Editing an antibody Fv against a fungal tautomerase-like protein

The target was a tautomerase cis-CaaD-like domain-containing protein from Sordariomycetes: MPLWLVYHPPAAFSTEEAKKSFAEDVTNVYMSFLGLPSFYVVVQFVLVSPSTQFVGATTRDIPFIRITIDHVAVHTNDNADAHRNLTSRIDATLKPHIEDQGYDWEYTVNETPRGLWKINGLIPPPHKSAAEQLWVREDKPVMYEGGQV

The starting binder was an antibody Fv: VH: DVQLQESGPSLVKPSQTLSLTCSVTGDSDEKDSASWIRKFPGNRLEYMGYVFLKDITQYNPSLKSRISITRDTSKNQYYLDLNSVTTEDTATYYCANLLFDYWGQGTLVTVSA VL: DIVLTQSPATLSVTPGNSVSLSCRASQSIGFKLHWYQQKSHESPRLLIKYAEYRESGIPSRFRGRGRGTRFRLSINSVETEDFGMYFCQQSYGKNLTFGGGTKLEIK

Co-folded model of the target and the binder:
Amino acid sequence: MPLWLVYHPPAAFSTEEAKKSFAEDVTNVYMSFLGLPSFYVVVQFVLVSPSTQFVGATTRDIPFIRITIDHVAVHTNDNADAHRNLTSRIDATLKPHIEDQGYDWEYTVNETPRGLWKINGLIPPPHKSAAEQLWVREDKPVMYEGGQV
Amino acid sequence: DVQLQESGPSLVKPSQTLSLTCSVTGDSDEKDSASWIRKFPGNRLEYMGYVFLKDITQYNPSLKSRISITRDTSKNQYYLDLNSVTTEDTATYYCANLLFDYWGQGTLVTVSA
Amino acid sequence: DIVLTQSPATLSVTPGNSVSLSCRASQSIGFKLHWYQQKSHESPRLLIKYAEYRESGIPSRFRGRGRGTRFRLSINSVETEDFGMYFCQQSYGKNLTFGGGTKLEIK
């Protein structure tokens, strides 16, 4: 449900440990503030050759990180306070991994229809429902009443 | 919000079955599950298990031969049955939701002859 | 089962001073470690979830830290209402387990 596509050059996120540390921090944000099951959070690192990345029609001397974030399970409903709260939490997550490393970066958040979302053939349960709590506790999608049948 | 309340006998004889009820009130979605936790004399906490809906359960392996957690959906009540109790089962018993952010007040059960 | 070892077993402190409580896991549990307070004659109360995040309504003097196998709960400027038992609990394993507790008492 939160999908983070992290486009980065080789000089950034250069070790498995750096990638894992970032993915753990991203996952903990959604578990802690939204109570989502951990497996809803997918972080994929996409390596970009320096010769294929242009910003303002030029290549960059400083690593440039571009993140596309998709949200399905919980929407902001165009609420400005919700937007500020969300971007503040994202910024705090990026700080030790991107900002403090001296990289330039940009991210955008897309919100997509909840009704077009399935995991292992199941319809994810409503947010804050008892079935969502079960998915958190079991740490995997499990059958529940309303999940397909 | 959810409110949980334990009820049942405060004294049980060895070899009998300890039976407790958890009554759950509040938001309807949180009425679909309950967990049981107990606290022994000396302040040790032990997770016992949960039930979700009618028959999805998970039990602490150390108790699995003696424990049953069930639900009566018509009454929003959850039941703990612990068979063949000994004095080692003397504890304060709590019910809670699946994620332990809501707890009942607890009920002390003493197992003695 | 994942064993959580809390230390010290008892911690005596004068109100206004700061303390730190330790919880060590027998294996890595990531950040799936939670802290509870239990005062006399009360039920456990969730303080910190996922190692570092305060539950709603918990005073900012409570701060959690840690990842992997080593976790700490700090209480800055202990107040008289803070005395009681503190438990850590892990949710990494299917069988949830608690630490043995630390008693925070007045010095």

The site had two main patches. The light chain lay against a target helix carrying Glu24, Asn28, Met31 and Ser32, while the heavy chain covered a helical stretch from target Ala130 to Glu138. Both chains reached target Arg137.

Binder residues are labelled heavy or light, and numbered sequentially along each chain rather than by an antibody scheme. Each round edited the best design so far, called the parent sequence. Every complex was a computed model, and every binding outcome a prediction drawn from it.

1. The opening round changed light Lys49 to Tyr and light Leu96 to Gln. The framework lysine had grazed target Ser32, and the CDR-L3 leucine had rested against target Arg137. The predicted outcome for binding was a steep decline. The variant could not be placed reliably on the target, so there were no contacts to show which edit did the damage, and both were dropped.

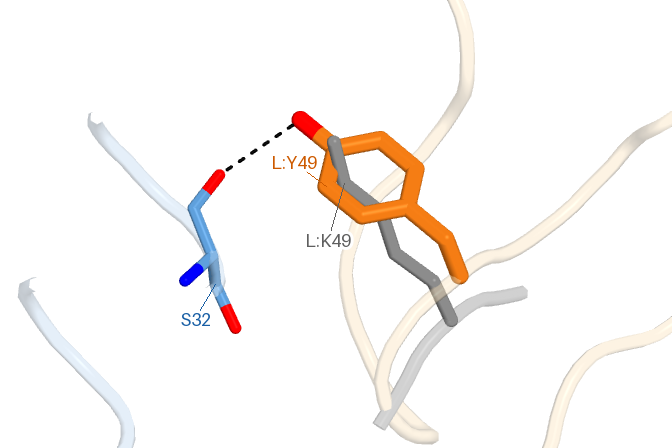
Light Lys49 to Tyr beside target Ser32, with the old side chain in gray, the new one in orange and the target in blue. In every panel, a dashed line is a polar contact in that particular model; the text goes by what most predictions agree on, which may be fewer bonds.

2. Heavy Asp29 to Met altered a CDR-H1 residue that had brushed target Ser129 and Ala130, and light Leu96 to Asp replaced the leucine against target Arg137. With these edits applied, binding was expected to stay about flat. The methionine lay against target Lys128 and the new aspartate formed a salt bridge with Arg137, but heavy Gln58 lost its hydrogen bond to that arginine. Gains and losses may have cancelled, and the parent sequence stood.

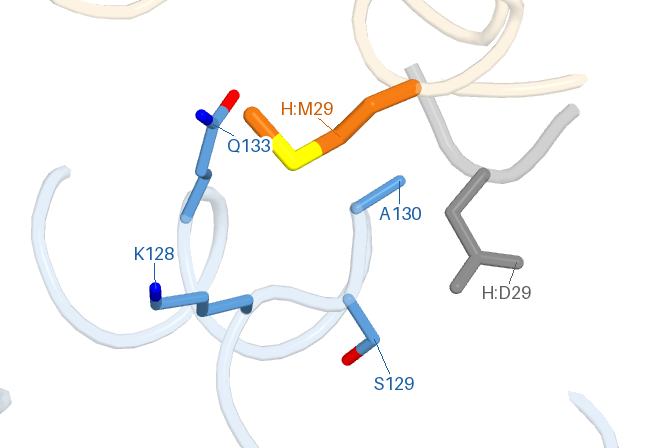
Heavy Asp29 to Met, with target Lys128, Ser129, Ala130 and Gln133.

3. Light Glu52 to Asn changed a CDR-L2 residue that had no lasting contact with the target. Following this edit, predicted binding was enhanced. The asparagine only skimmed target Asn28, and light Tyr53 stopped packing against that residue, so the contacts explained little. One possibility is that removing a negative charge helped near a helix bearing target Glu24 and Asp25. The edit entered the parent sequence.

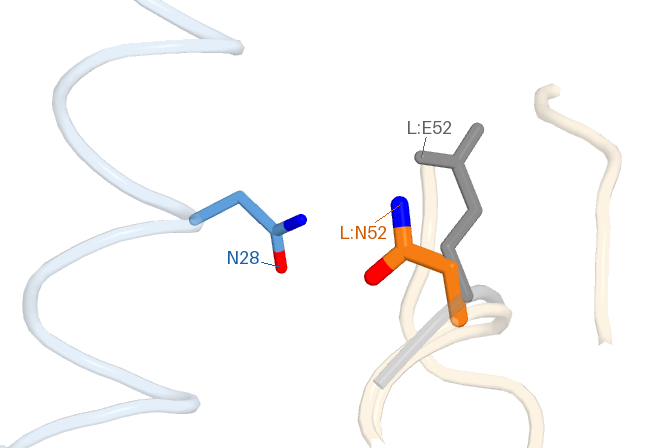
Light Glu52 to Asn, with target Asn28.

4. Heavy Glu30 to Ala was paired with heavy Leu99 to Thr. The CDR-H1 glutamate had hydrogen-bonded to target Gln133, and the CDR-H3 leucine had packed against target Gln133, Val136 and Arg137. The computed outcome was a decline in binding. Alanine made no steady contact, and the smaller, more polar threonine reached only Gln133. Either the missing hydrogen bond or the reduced nonpolar contact could have been responsible, and neither edit was kept.

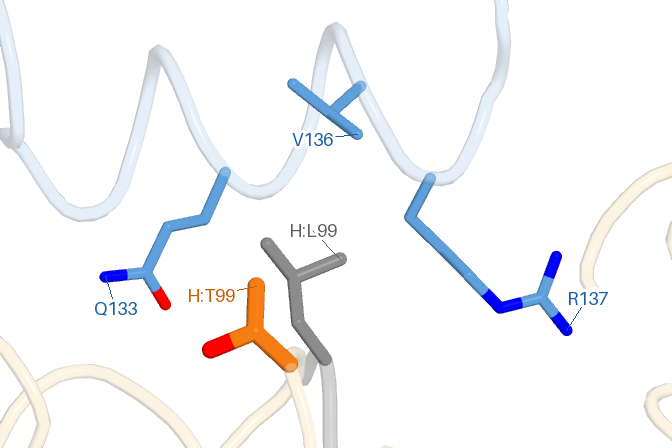
Heavy Leu99 to Thr, with target Gln133, Val136 and Arg137.

5. Two edits fell in CDR-H2: heavy Tyr50 to Trp and heavy Ile56 to Leu. The tyrosine had lain against target Leu134 and Arg137 and hydrogen-bonded to Glu138, while the isoleucine had lightly touched target Leu134 and Met143. With both in place, binding was predicted to go down, and the pair was discarded. Both new residues packed against Leu134, and tryptophan also met Glu138, but without the hydrogen bond or the Arg137 contact. Heavy Gln58 lost its bond to Arg137 too, suggesting that the larger ring may have disturbed this polar cluster.

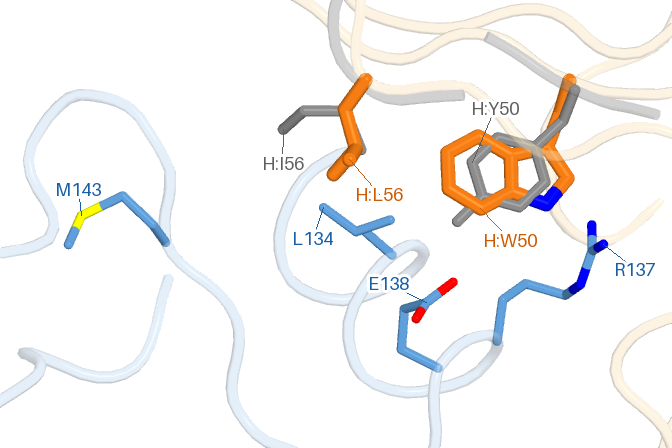
Heavy Tyr50 to Trp and heavy Ile56 to Leu, with target Leu134, Arg137, Glu138 and Met143.

6. Heavy Asp29 to Phe came with light Lys94 to Asp. The old aspartate had sat against target Ser129 and Ala130. The CDR-L3 lysine had made a backbone hydrogen bond to target Arg137 and a salt bridge with Glu138, though it lay near the like charge of target Lys140. Following these edits, modelled binding was essentially unaltered. Phenylalanine spread across target Lys128, Ser129, Ala130 and Gln133, while light Asp94 kept only a faint touch on Arg137. New contacts may have offset the lost polar bonds, and the parent sequence stayed as it was.

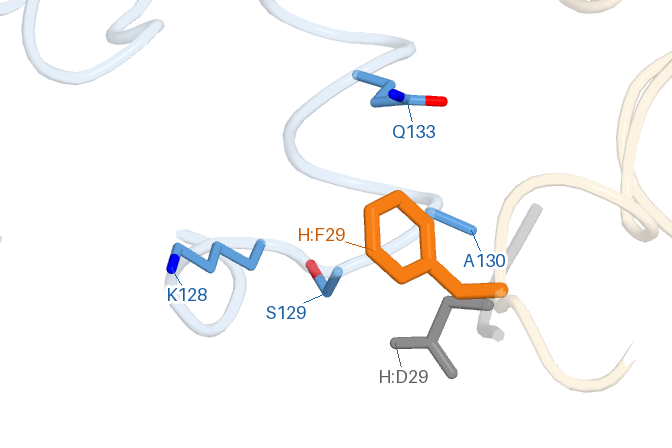
Heavy Asp29 to Phe, with target Lys128, Ser129, Ala130 and Gln133.

7. This round changed heavy Lys31 to Gly in CDR-H1 and light Gly30 to Ser in CDR-L1. Neither old residue had held a steady contact with the target. The predicted outcome was an improvement in binding, and both edits were carried forward. The serine hydrogen-bonded to target Glu24, and further bonds appeared from light Tyr50 to target Asn28 and from light Arg67 to target Ser21. A small hydroxyl group suits an exposed carboxylate, which makes the serine a plausible contributor. Heavy Gly31 made no contact, but an effect on loop shape could not be excluded.

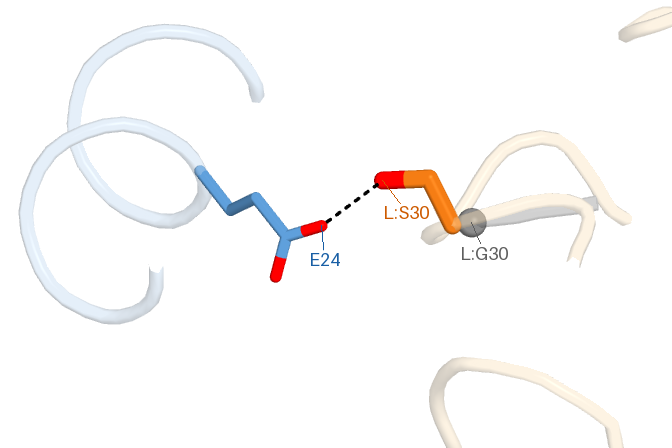
Light Gly30 to Ser, with target Glu24.

8. Heavy Tyr50 to Arg replaced the residue touching target Leu134, Arg137 and Glu138, and light Ser30 to Gly removed the new partner of target Glu24. With these edits applied, binding was expected to fall sharply. No dependable model of the complex emerged, and both were dropped. Glycine had been tolerated at light position 30 earlier, so suspicion fell mainly on the arginine, which would have put a positive charge beside target Arg137.

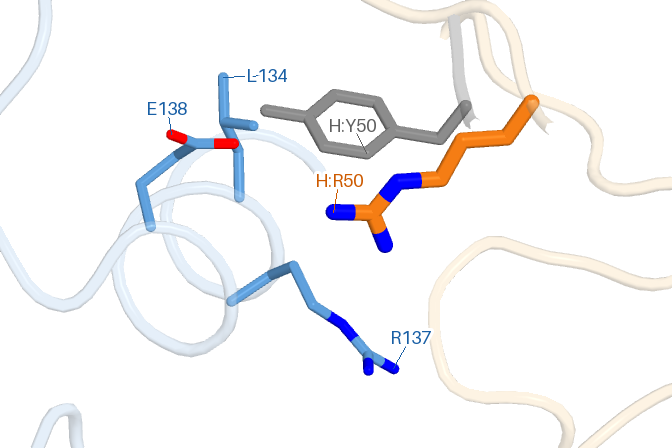
Heavy Tyr50 to Arg, with target Leu134, Arg137 and Glu138.

9. Heavy Tyr50 to Val was made alone, replacing the ring that lay on target Leu134 and Arg137 and the hydroxyl available to Glu138. Following this edit, predicted binding was greatly reduced. Valine scarcely reached Arg137. Heavy Gln58 picked up a bond to Glu138, but heavy Asp32 and Phe52 both lost target Ala130, and heavy Glu30 lost its bond to target Gln133. The tyrosine stayed, since it had fared much better, probably because its reach and polar tip helped seat the neighbouring loops.

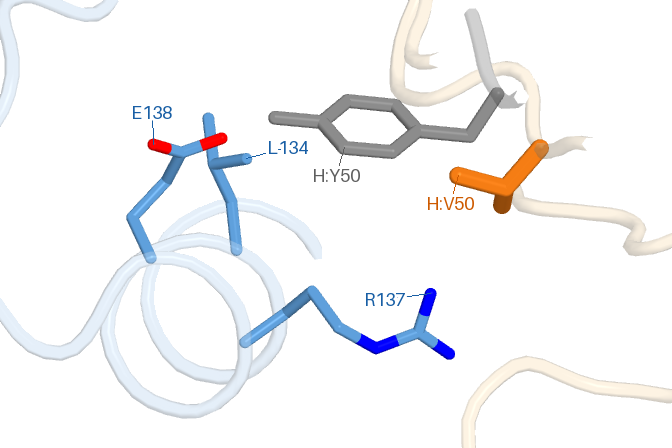
Heavy Tyr50 to Val, with target Leu134, Arg137 and Glu138.

10. The next edits were heavy Asp32 to Tyr and heavy Phe52 to Met. The CDR-H1 aspartate had touched target Ala130, and the CDR-H2 phenylalanine had covered target Ala130, Ala131 and Leu134. The computed outcome was a large decline in binding, and neither was kept. The new tyrosine found no steady partner, methionine missed Ala131, and heavy Tyr50 came away from Leu134. The close fit around the two alanines seemed to have been upset, though the blame could not yet be divided.

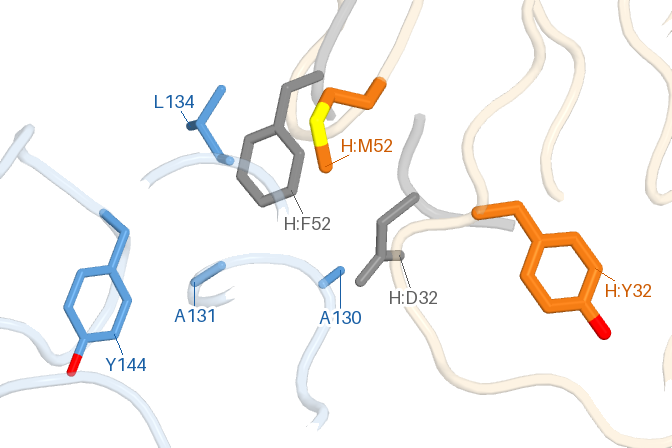
Heavy Phe52 to Met and heavy Asp32 to Tyr, with target Ala130, Ala131, Leu134 and Tyr144.

11. Heavy Asp32 to Trp again replaced the aspartate against target Ala130, while light Phe31 to Gln replaced a CDR-L1 ring spanning target Glu24, Thr27, Asn28 and Met31. With both applied, binding was predicted to go down steeply. Tryptophan kept the Ala130 contact, but glutamine held only Asn28, and light Ser30 lost its bond to Glu24. A flexible amide was probably a poor substitute for a broad ring lying along a helix, although the bulky tryptophan may also have hurt. The parent sequence was retained.

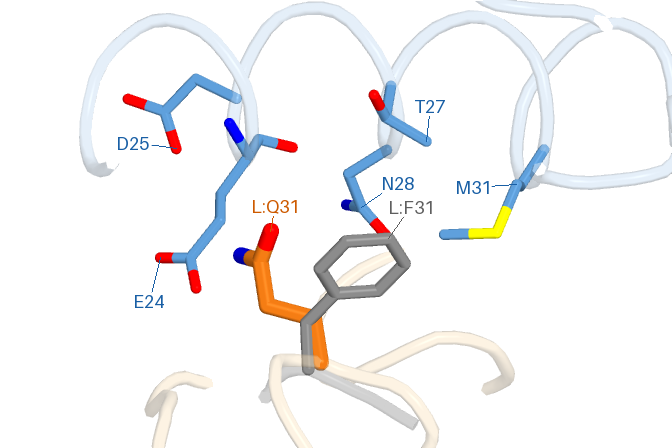
Light Phe31 to Gln, with target Glu24, Asp25, Thr27, Asn28 and Met31.

12. Light Phe31 to Asn was combined with light Tyr50 to Met. The phenylalanine had covered target Glu24, Thr27, Asn28 and Met31, and the CDR-L2 tyrosine had packed against target Met31 and Ser32, with a backbone hydrogen bond to Asn28. Following these edits, modelled binding was severely reduced, and both were rejected. The variant had no trustworthy bound position, so its contacts could not be read. Taking two aromatic rings off the same helix plausibly removed much of the light chain's footing.

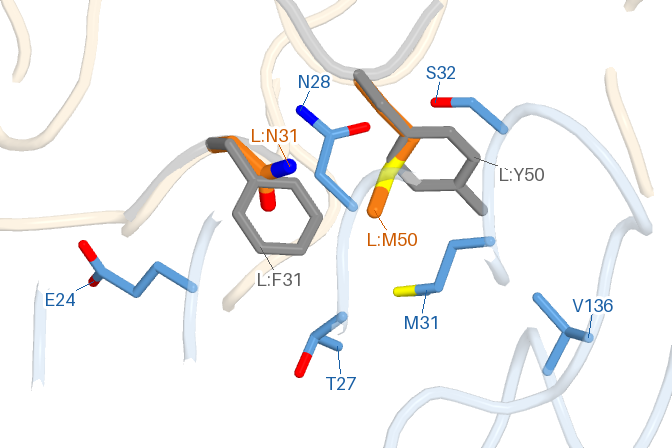
Light Tyr50 to Met and light Phe31 to Asn, overlaid on the parent sequence's pose, with target Glu24, Thr27, Asn28, Met31, Ser32 and Val136.

13. This round changed heavy Tyr50 to Asn and heavy Leu99 to Val. The tyrosine had engaged target Leu134, Arg137 and Glu138, and the leucine had rested on target Gln133 and Val136. The predicted outcome was a sharp decline in binding. Asparagine hydrogen-bonded to Arg137 without replacing the ring's packing, and valine reached only Gln133. Heavy Asp32 and Phe52 again lost target Ala130, while heavy Lys54 gained a salt bridge with target Glu145. The heavy chain appeared to have shifted around the shorter side chains, and neither edit survived.

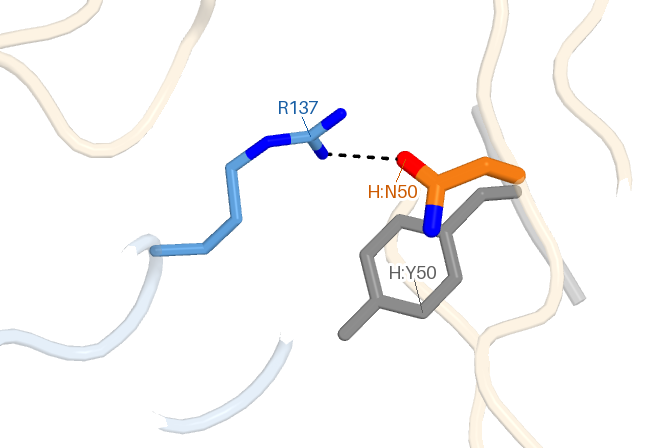
Heavy Tyr50 to Asn beside target Arg137, with the earlier binder overlaid on the variant's pose.

14. Heavy Phe52 to Met was now tried alone, at the ring covering target Ala130, Ala131 and Leu134. With this edit applied, binding was expected to go down, so phenylalanine stayed. Methionine again missed Ala131, and heavy Leu98 and Leu99 lost their packing on target Leu134 and Val136 respectively. A flat, rigid ring apparently suited this surface better than a flexible chain. The decline was smaller than in round 10, suggesting that heavy Asp32 to Tyr had added its own cost there.

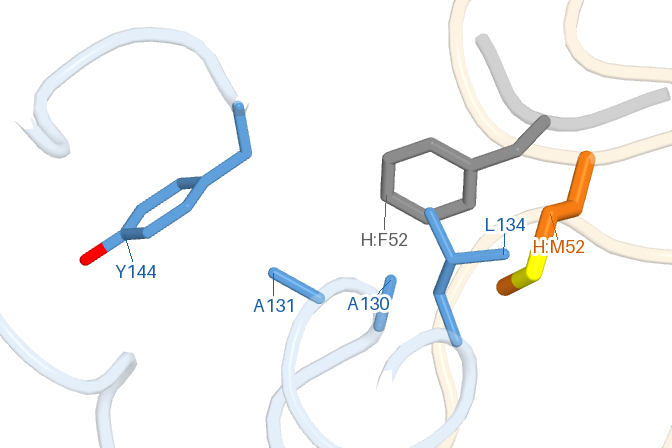
Heavy Phe52 to Met, with target Ala130, Ala131, Leu134 and Tyr144.

15. Heavy Gln58 to Asp came with light Glu55 to Met. The CDR-H2 glutamine had hydrogen-bonded to target Arg137, while the CDR-L2 glutamate had no regular target contact. Following these edits, predicted binding was enhanced, and both joined the parent sequence. The aspartate formed a salt bridge with Arg137, heavy Leu99 packed against the same arginine, and light Lys49 gained a hydrogen bond to the backbone of target Ser32. Charge pairing was the most visible explanation, but light Met55 might have helped indirectly despite making no steady contact itself.

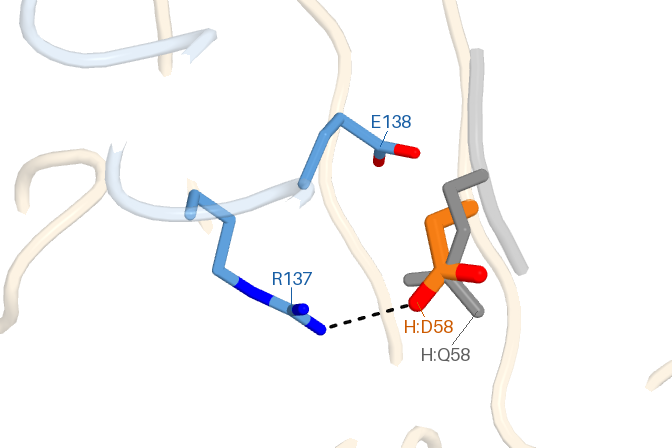
Heavy Gln58 to Asp, with target Arg137 and Glu138.

16. Light Ser30 to Thr was paired with light Tyr50 to Asp. The serine had hydrogen-bonded to target Glu24, and the tyrosine had engaged target Asn28, Met31 and Ser32. The computed outcome was a large decline in binding. Both replacements only grazed those partners, and light Arg67 no longer packed against Glu24. A short, charged aspartate was probably ill suited to covering Met31, though threonine's extra methyl group may also have interfered. Both edits were dropped.

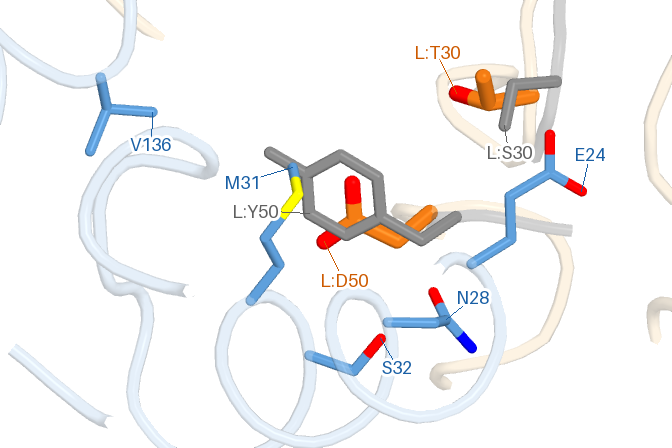
Light Tyr50 to Asp and light Ser30 to Thr, with target Glu24, Asn28, Met31, Ser32 and Val136.

The best design was the one from round 15, predicted to bind far better than the start. It carried heavy Lys31 to Gly, heavy Gln58 to Asp, light Gly30 to Ser, light Glu52 to Asn and light Glu55 to Met.

Its sequence was: VH: DVQLQESGPSLVKPSQTLSLTCSVTGDSDEGDSASWIRKFPGNRLEYMGYVFLKDITDYNPSLKSRISITRDTSKNQYYLDLNSVTTEDTATYYCANLLFDYWGQGTLVTVSA VL: DIVLTQSPATLSVTPGNSVSLSCRASQSISFKLHWYQQKSHESPRLLIKYANYRMSGIPSRFRGRGRGTRFRLSINSVETEDFGMYFCQQSYGKNLTFGGGTKLEIK

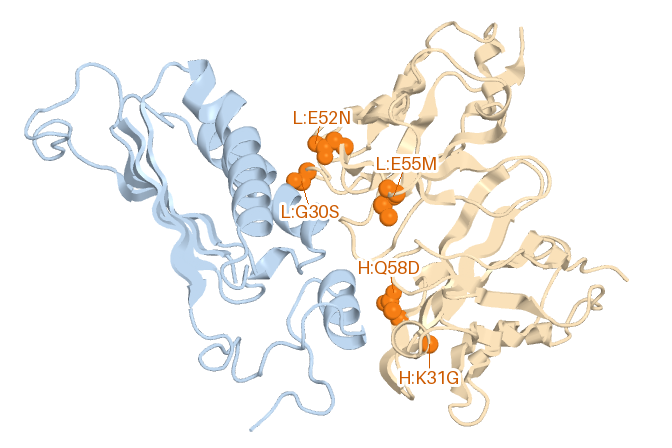
The whole final complex, with the target in pale blue, the binder in pale orange and the side chains that differ from the start as orange spheres.

On the target stretch from Ala130 to Glu138, the predictions favored aromatic packing with well-placed polar partners. Heavy position 50 did best as tyrosine, covering target Leu134 and Arg137 while bonding to Glu138, and heavy position 52 preferred phenylalanine to methionine. Heavy Leu98 and Leu99 supplied nonpolar contact alongside them. The best design also gave target Arg137 an acidic partner at heavy position 58, although an acid at light position 96 brought no net gain in the pair tested.

On the other helix, the predictions favored keeping the rings of light Phe31 and Tyr50 around target Asn28 and Met31, with light Ser30 and Arg67 meeting target Glu24, and neutral asparagine rather than glutamate at light position 52. Across the site, they argued against trading these central rings for smaller or charged side chains. On the weaker evidence of paired edits, they also argued against shortening heavy Leu99 or putting a bulky ring at heavy position 32.